The target was the valyl-tRNA synthetase tRNA-binding arm domain-containing protein from the Terrabacteria group.

Target sequence: MLFMDRAELERELDRLKEELEDIKLERYFMLEKTSIHVPGHLRNKYDKEIGKIENRIEKVETELSLLL

Starting nanobody, numbered sequentially along the chain: QVQLVESGGGSVQAGGSLRLSCAASGNTYRIRIVGWFRQGPGKEREGVASIIRFGDFTYYTDSVKGRFTISQDNAKNTIYLQMNSLKPEDTAMYFCAGARPMRTPEEFFRNVDYWGRGTQVTVSS

The predicted pose of the binder on its target:
């Protein structure tokens, strides 16, 4: 656990937002558009991971607000 | 920059086995699906297998299903192709490939963002 400066936090936030966009798109195609068989619990697996990324974003946004 | 480097190719008699590796390096965080292609002599490059890095979901073409197994070790940023019951028809240059988010896992074979240099597999009868 390292304290990050403003520039590091902004880069981390950008990366997390891109990751969130990517996993949401993947979830959509895996649940709605793929022709392969996928496990019935897949929705919960994606939703759990999306929640983890959203929580990280919230934490980074809070840290950035404290540096202002 | 993303680099994909294959290894493990070689020559083997029909019925034999080989294990290919693909080490990924660089800025790989947006690569969501990885897989293998092959190109035989005088043939078009074709998809072989793919894996979604999240959750280890796999897809295989019919010609290799039951004989080949794709897997990954995310700690080593490496994917593998275990090739069993090899046939002369499996003779090809094998390429590792990666993609940013895809429309579907099968779309991976049409939407590759990063390619490896290839490793030769030769299966003699």
């Amino acid at each position: 656990m390292l304290f990050m400066d403003r520039a590091e936090l902004e880069r981390e936030l950008d990366r997390l937002k891109e990751e969130l966009e990517d996993i949401k798109l993947e979830r959509y195609f895996m649940l709605e558009k793929t022709s392969i068989h996928v496990p019935g619990h897949l929705r919960n697996k994606y939703d759990k991971e999306i929640g983890k990324i959203e929580n990280r974003i919230e934490k980074v946004e809070t840290e950035l607000s404290l540096l202002l | 920059q993303v680099q994909l480097v294959e290894s493990g190719g070689g020559s083997v008699q029909a019925g034999g086995s080989l294990r290919l590796s693909c080490a990924a390096s660089g800025n790989t965080y947006r690569i969501r699906i990885v897989g293998w292609f092959r190109q035989g002599p005088g043939k078009e490059r074709e998809g072989v297998a793919s894996i979604i890095r999240f959750g280890d979901f796999t897809y295989y073409t019919d010609s290799v299903k039951g004989r080949f197994t794709i897997s990954q070790d995310n700690a080593k940023n490496t994917i593998y192709l275990q090739m069993n019951s090899l046939k002369p028809e499996d003779t090809a240059m094998y390429f590792c490939a990666g993609a940013r988010p895809m429309r579907t896992p099968e779309e991976f074979f049409r939407n590759v963002d990063y390619w490896g240099r290839g490793t030769q597999v030769t299966v003699s009868s």

All structures and outcomes here were computed, not measured, with each effect judged by comparing predicted interfaces.

The first round combined V34M in the binder's CDR1 with M102V and N111R in CDR3. M102 grazed target F29, while the other two residues had no stable contact. The variant was predicted to perform on par with the starting design, which was retained. V102 also grazed F29, and M34 and R111 found no partner. Binder Y59, T104 and E106 lost contacts with target I36, T34 and the S35 backbone, respectively, suggesting that these mattered little.

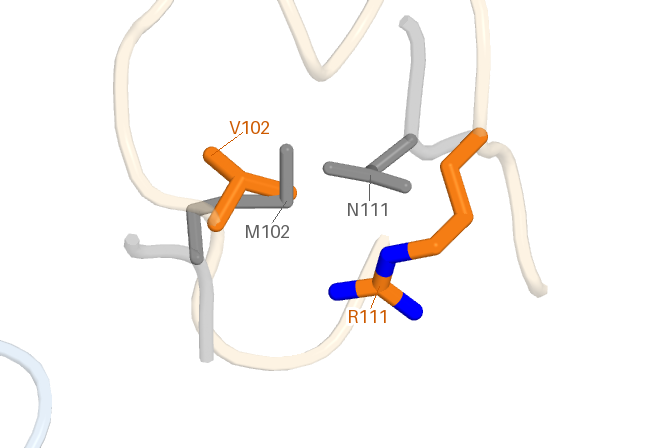
M102V and N111R are shown with old side chains in gray and new ones in orange; target residues, blue in the close-ups, are too distant to appear here. Only one of the repeated predictions is pictured each time, with dashes for its possible hydrogen bonds; the discussion ignores those that don't recur across predictions.

The second round introduced I52L, F57M and Y59L in CDR2. I52 lay against target E26 and M30, F57 against M30 and P39, and Y59 against I36. Predicted binding held, and the mutations were set aside. Both leucines kept their predecessors' partners, and M57 touched target M30, I36 and V38, although binder R32 lost contact with target D22 and I23. This largely nonpolar patch seemed to accept hydrophobic side chains of various shapes.

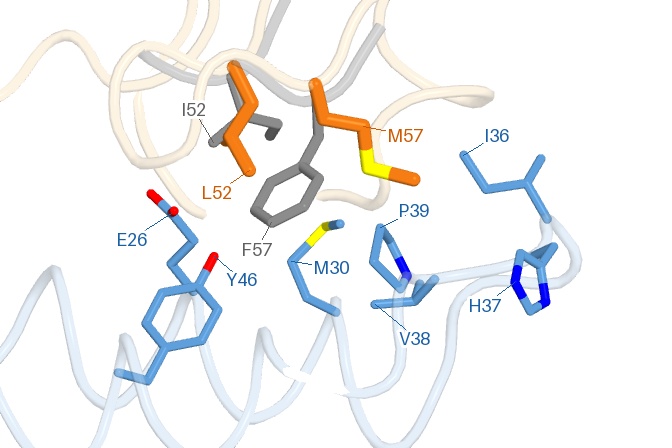
F57M and I52L are shown near target E26, M30, I36, V38 and P39.

Next came F54L and F57I in CDR2, with P105R in CDR3. F54 rested on target K45, Y46 and E49, F57 on M30 and P39, and P105 on M30. These mutations were predicted to leave the nanobody a far poorer binder. It could not be placed reliably on the target, so neither the new contacts nor the responsible mutation could be identified.

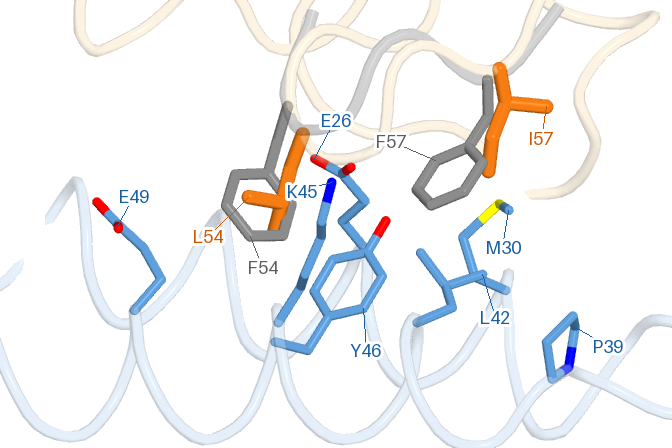
F54L and F57I are shown near target M30, P39, K45, Y46 and E49.

The fourth round paired Y29I and R30K in CDR1 with P105L. Binder Y29 touched target R15 and hydrogen-bonded to E18, binder R30 formed salt bridges with E18 and D22, and P105 met target M30. The variant was modelled as a much weaker binder, with no dependable placement. Isoleucine lacks tyrosine's hydroxyl, and lysine bridges carboxylates less readily than arginine, but P105L could also have contributed.

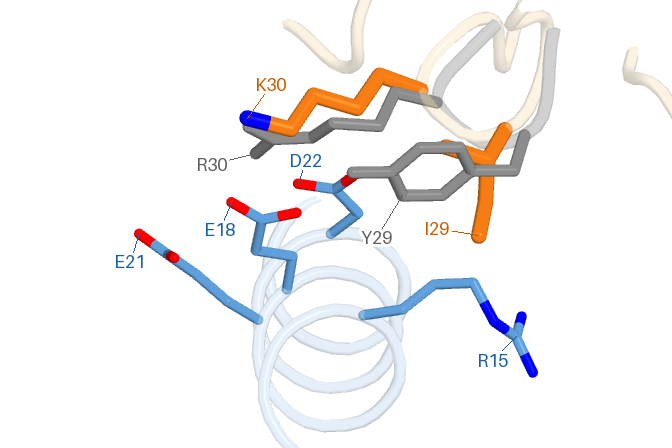
R30K and Y29I are overlaid on the earlier design's pose near target R15, E18 and D22.

The fifth round made I33T in CDR1, R53K in CDR2 and M102V in CDR3. Of the old residues, only M102 reached the target, brushing F29. The variant was predicted to perform better and became the best design so far. The new side chains added no contacts, but the nanobody shifted. Binder Y29 gained target E19, the F54 backbone hydrogen-bonded to K45, and R100 formed a salt bridge with D22. Binder Y59, T104 and P105 lost target I36, T34 and M30, respectively. The benefit probably came from this repositioning, and no single mutation could be credited.

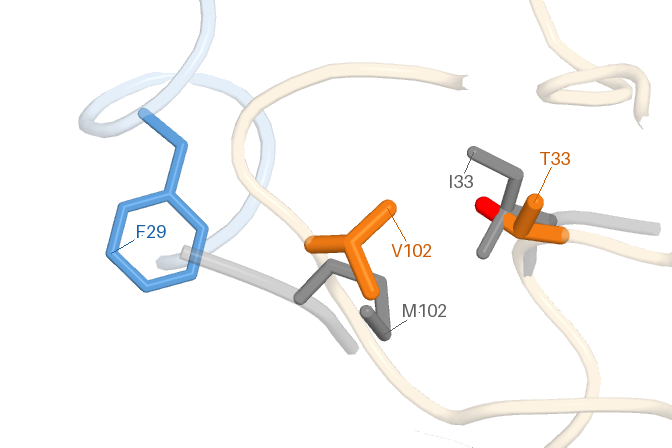
M102V and I33T are shown with target F29.

On this new background, the sixth round tested F54Y, V102Y and R103I. F54 lay against target K45, Y46 and E49, V102 skimmed F29, and R103 leaned on F29 while forming a salt bridge with target E32. Predicted binding worsened sharply, and the complex was too uncertain to interpret. Removing the charge at 103 or crowding the interface with either tyrosine might have been responsible.

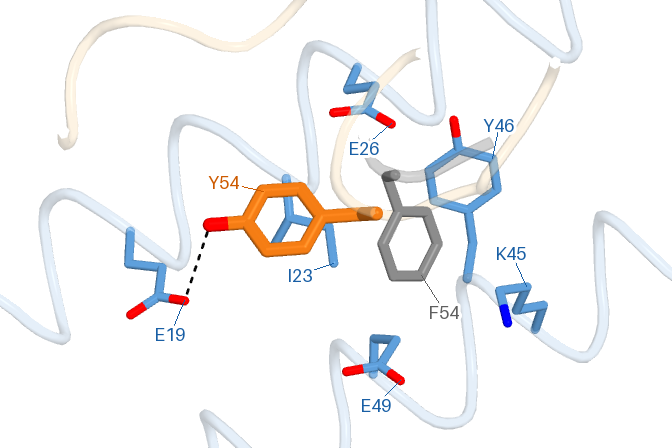
F54Y is shown among target I23, K45, Y46 and E49.

The seventh round changed one CDR3 residue, through P101N. The proline nestled against target D22, L25, E26 and F29. The mutation was predicted to make a far poorer binder than the best design so far. N101 only just reached L25, and the recently gained contacts of binder Y29, F54 and R100 disappeared, while F57 and T104 returned to target P39 and T34. Proline's compact, nonpolar ring probably both fitted this helical surface and held the loop in shape, which a flexible, polar asparagine could not do.

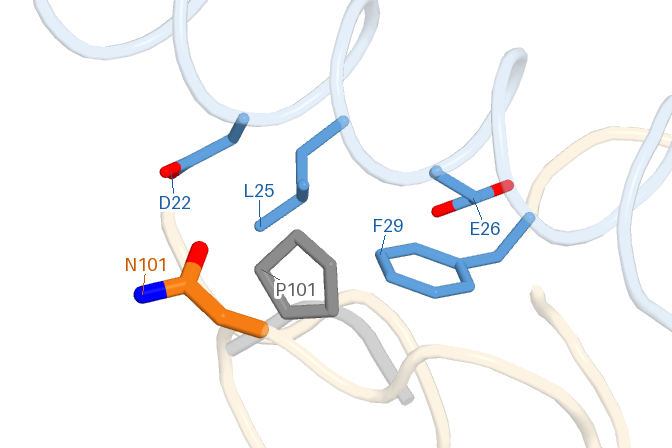
P101N is shown against target D22, L25, E26 and F29.

The eighth round combined R32E, F54Y and P101M, one in each CDR. Binder R32 touched target D22 and I23 and formed a salt bridge with E26. F54 occupied the surface around Y46, and P101 the one around L25 and F29. The variant was computed to be a much weaker binder and had no credible docked position. A glutamate facing D22 and E26 would be expected to repel them, although the loss of proline offered another explanation.

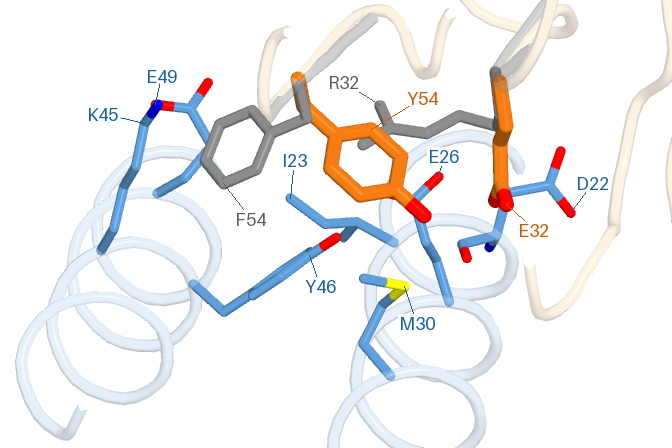
F54Y and R32E are overlaid on the earlier design's pose near target D22, I23, E26 and Y46.

The ninth round brought together Y29D, R32E and R100A. Y29 contacted target R15, E18 and E19, while R32 and R100 formed salt bridges with E26 and D22, respectively. The variant was predicted to perform far worse, and its position on the target was unresolved. Together, the mutations removed positive charge and added negative charge opposite an acidic helix, making repulsion a likely cause.

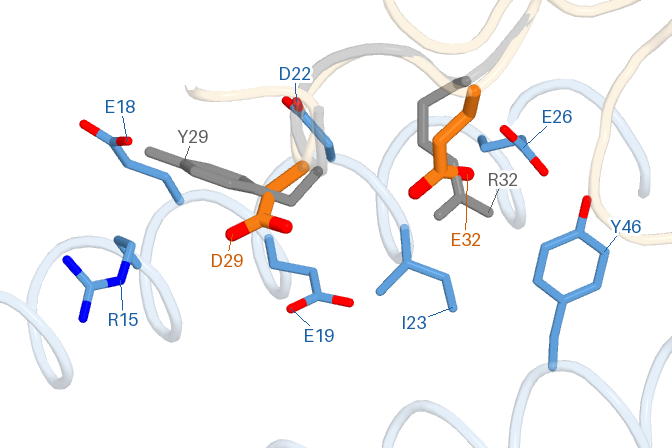
R32E and Y29D are overlaid on the earlier design's pose near target E18, E19, D22 and E26.

The tenth round examined R32K alone, replacing the arginine that touched target D22 and I23 and paired with E26. Predicted binding fell steeply. K32 touched only D22, and the salt bridge to E26 was gone. Binder R100 also lost its bridge to D22, and R103 came near the like charge of target K33. Positive charge alone was apparently insufficient at position 32, which seemed to need arginine's longer reach and broad guanidinium group.

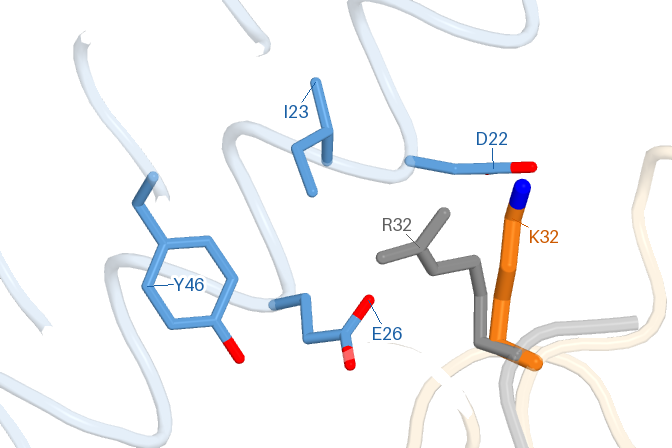
R32K is shown near target D22, I23 and E26.

The eleventh round introduced Y29M, F54H and F57Y. Y29 hydrogen-bonded to target E18, F54 rested on K45, Y46 and E49, and F57 touched M30 and L42. The set was predicted to leave a far poorer binder, for which no trustworthy arrangement emerged. The missing hydroxyl at 29 and the added polarity at 54 and 57 were all plausible causes.

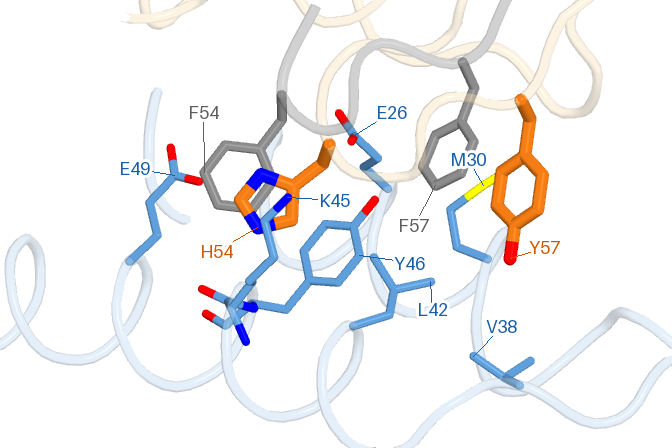
F54H and F57Y are shown near target M30, L42, K45, Y46 and E49.

The twelfth round tried I52F, P101H and R103L. I52 touched target M30, P101 lay against D22, L25, E26 and F29, and R103 contacted F29 and E32. The variant was modelled as a much weaker binder, and its contacts could not be assigned with confidence. Losing the proline may have been enough, given P101N, but the bulkier residue at 52 and the uncharged one at 103 could not be excluded.

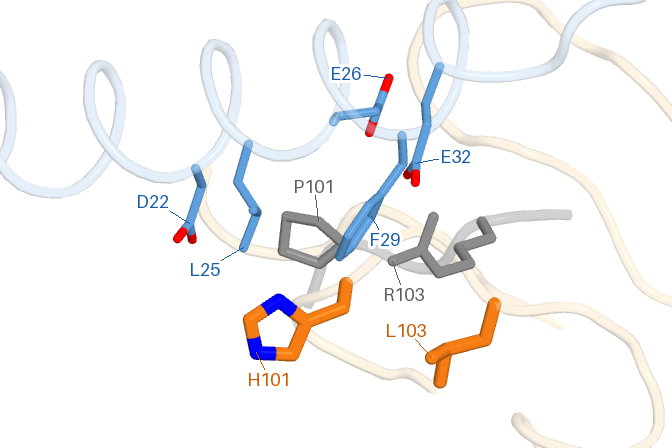
P101H and R103L are overlaid on the earlier design's pose near target L25, E26, F29 and E32.

The thirteenth round made only F54W, at the residue that lay on target K45, Y46 and E49 and hydrogen-bonded to K45 through its backbone. The variant was predicted to perform worse than the best design so far. W54 preserved all these interactions, but binder R32 lost contact with target D22 and I23. The larger ring may have disturbed the neighboring fit, although the same losses had been tolerated in the second round and so did not fully explain the result.

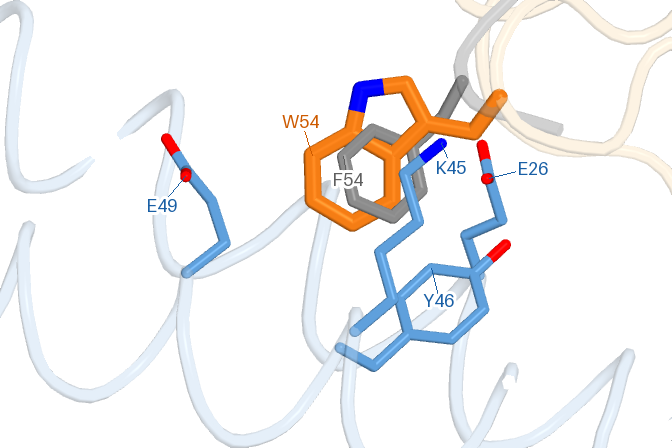
F54W is shown against target K45, Y46 and E49.

The fourteenth round tested P101Q, again replacing the proline beside target D22, L25, E26 and F29. Predicted binding deteriorated greatly, and the nanobody found no convincing position. Like asparagine, glutamine is polar and cannot constrain the backbone, which strengthened the inference that the proline ring mattered.

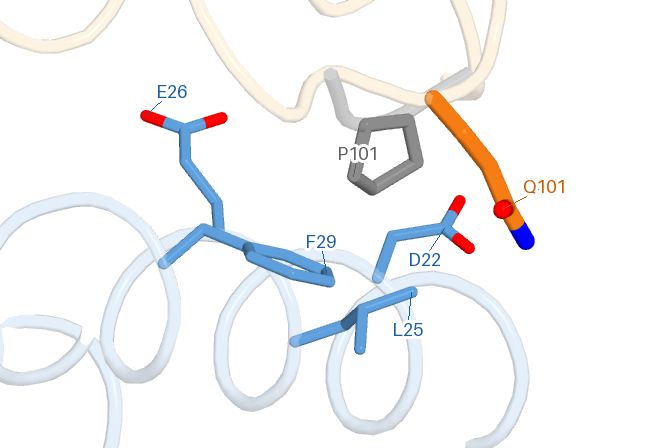
P101Q is shown with target D22, L25, E26 and F29.

The fifteenth round combined the reversion T33I with F54L and F57I. T33 had no stable contact, F54 sat on target K45, Y46 and E49, and F57 touched M30 and L42. Binding was predicted to be essentially unchanged, and the mutations were not adopted. L54 kept those neighbors and added I23, though without the backbone hydrogen bond. I57 retained L42, and I33 made no contact. Binder Y29 lost target E19, and R103 again approached K33. Aromatic rings thus appeared dispensable at 54 and 57, casting suspicion on P105R in the third round, although the background had been different.

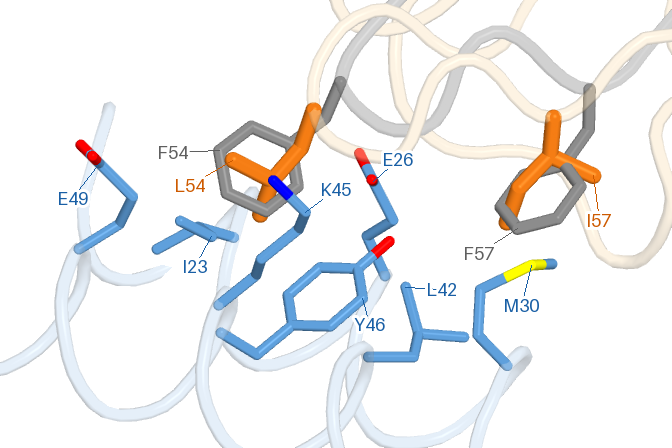
F54L and F57I are shown near target I23, L42, K45, Y46 and E49.

The sixteenth round made P105N in CDR3, where the proline no longer had a stable target contact. The variant was predicted to be a stronger binder and became the best design so far. N105 also stayed clear of the target, but binder R30 gained a hydrogen bond to the backbone of E18, while F54 lost its hydrogen bond to K45. This exchange did not clearly explain the gain, which may have come from a subtle change in loop shape.

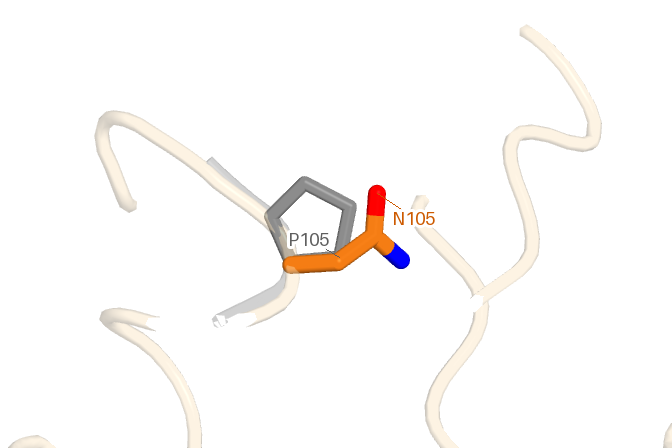
P105N is shown with no target residue close enough to draw.

The seventeenth round introduced I31V in CDR1 with G55V and F57I in CDR2. I31 had no lasting contact, G55 lightly touched target K45, and F57 lay against L42. The variant was predicted to perform better than the best design so far and replaced it. V55 settled against target L42 and Y46, while V31 and I57 made no stable contact. Valine plausibly supplied nonpolar surface that glycine lacked and took over L42 from residue 57, although its effect was not isolated.

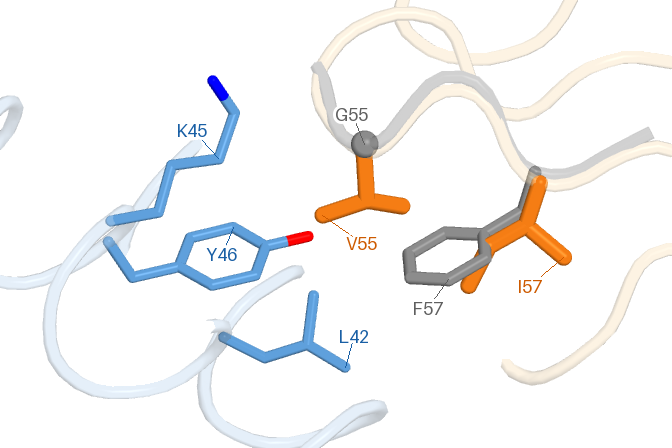
G55V and F57I are shown near target L42, K45 and Y46.

This last variant was the best overall, carrying I31V, I33T, R53K, G55V, F57I, M102V and P105N. It had a confidently modelled interface and was predicted to bind far better than the starting nanobody.

Final sequence: QVQLVESGGGSVQAGGSLRLSCAASGNTYRVRTVGWFRQGPGKEREGVASIIKFVDITYYTDSVKGRFTISQDNAKNTIYLQMNSLKPEDTAMYFCAGARPVRTNEEFFRNVDYWGRGTQVTVSS

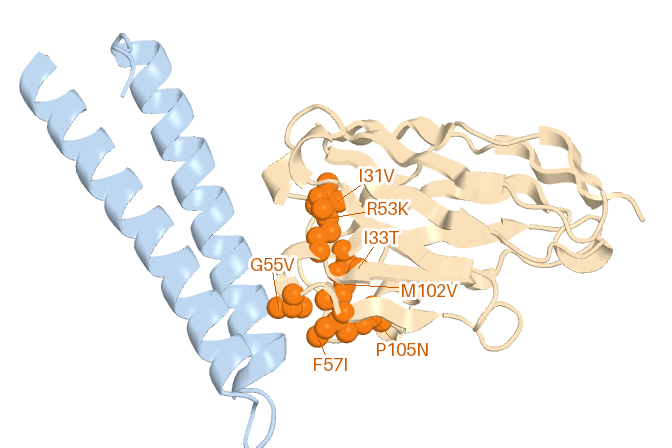
The final complex is shown with the target in pale blue, the binder in pale orange and the side chains that differ from the start as orange spheres.

The predictions favor a binder that meets the target's acidic helix with arginines: R30 at E18 and D22, R32 at E26, and R100 at D22. They also favor keeping Y29 against target R15, E18 and E19, and R103 against target F29. The evidence is firmest for R32, where even lysine was a poor substitute, and for the compact, rigid P101 beside target L25 and F29. The other residues in this group were changed only in combinations.

On the target surface formed by I23, L42, K45, Y46 and E49, the predictions favor moderately sized hydrophobic side chains: phenylalanine or perhaps leucine at binder position 54, and valine at 55. Position 57 needs no aromatic ring, and changes outside the contact surface, such as P105N, can help. The predictions argue against acidic residues facing the acidic helix, replacement of R32 or P101, and a side chain as large as tryptophan at 54.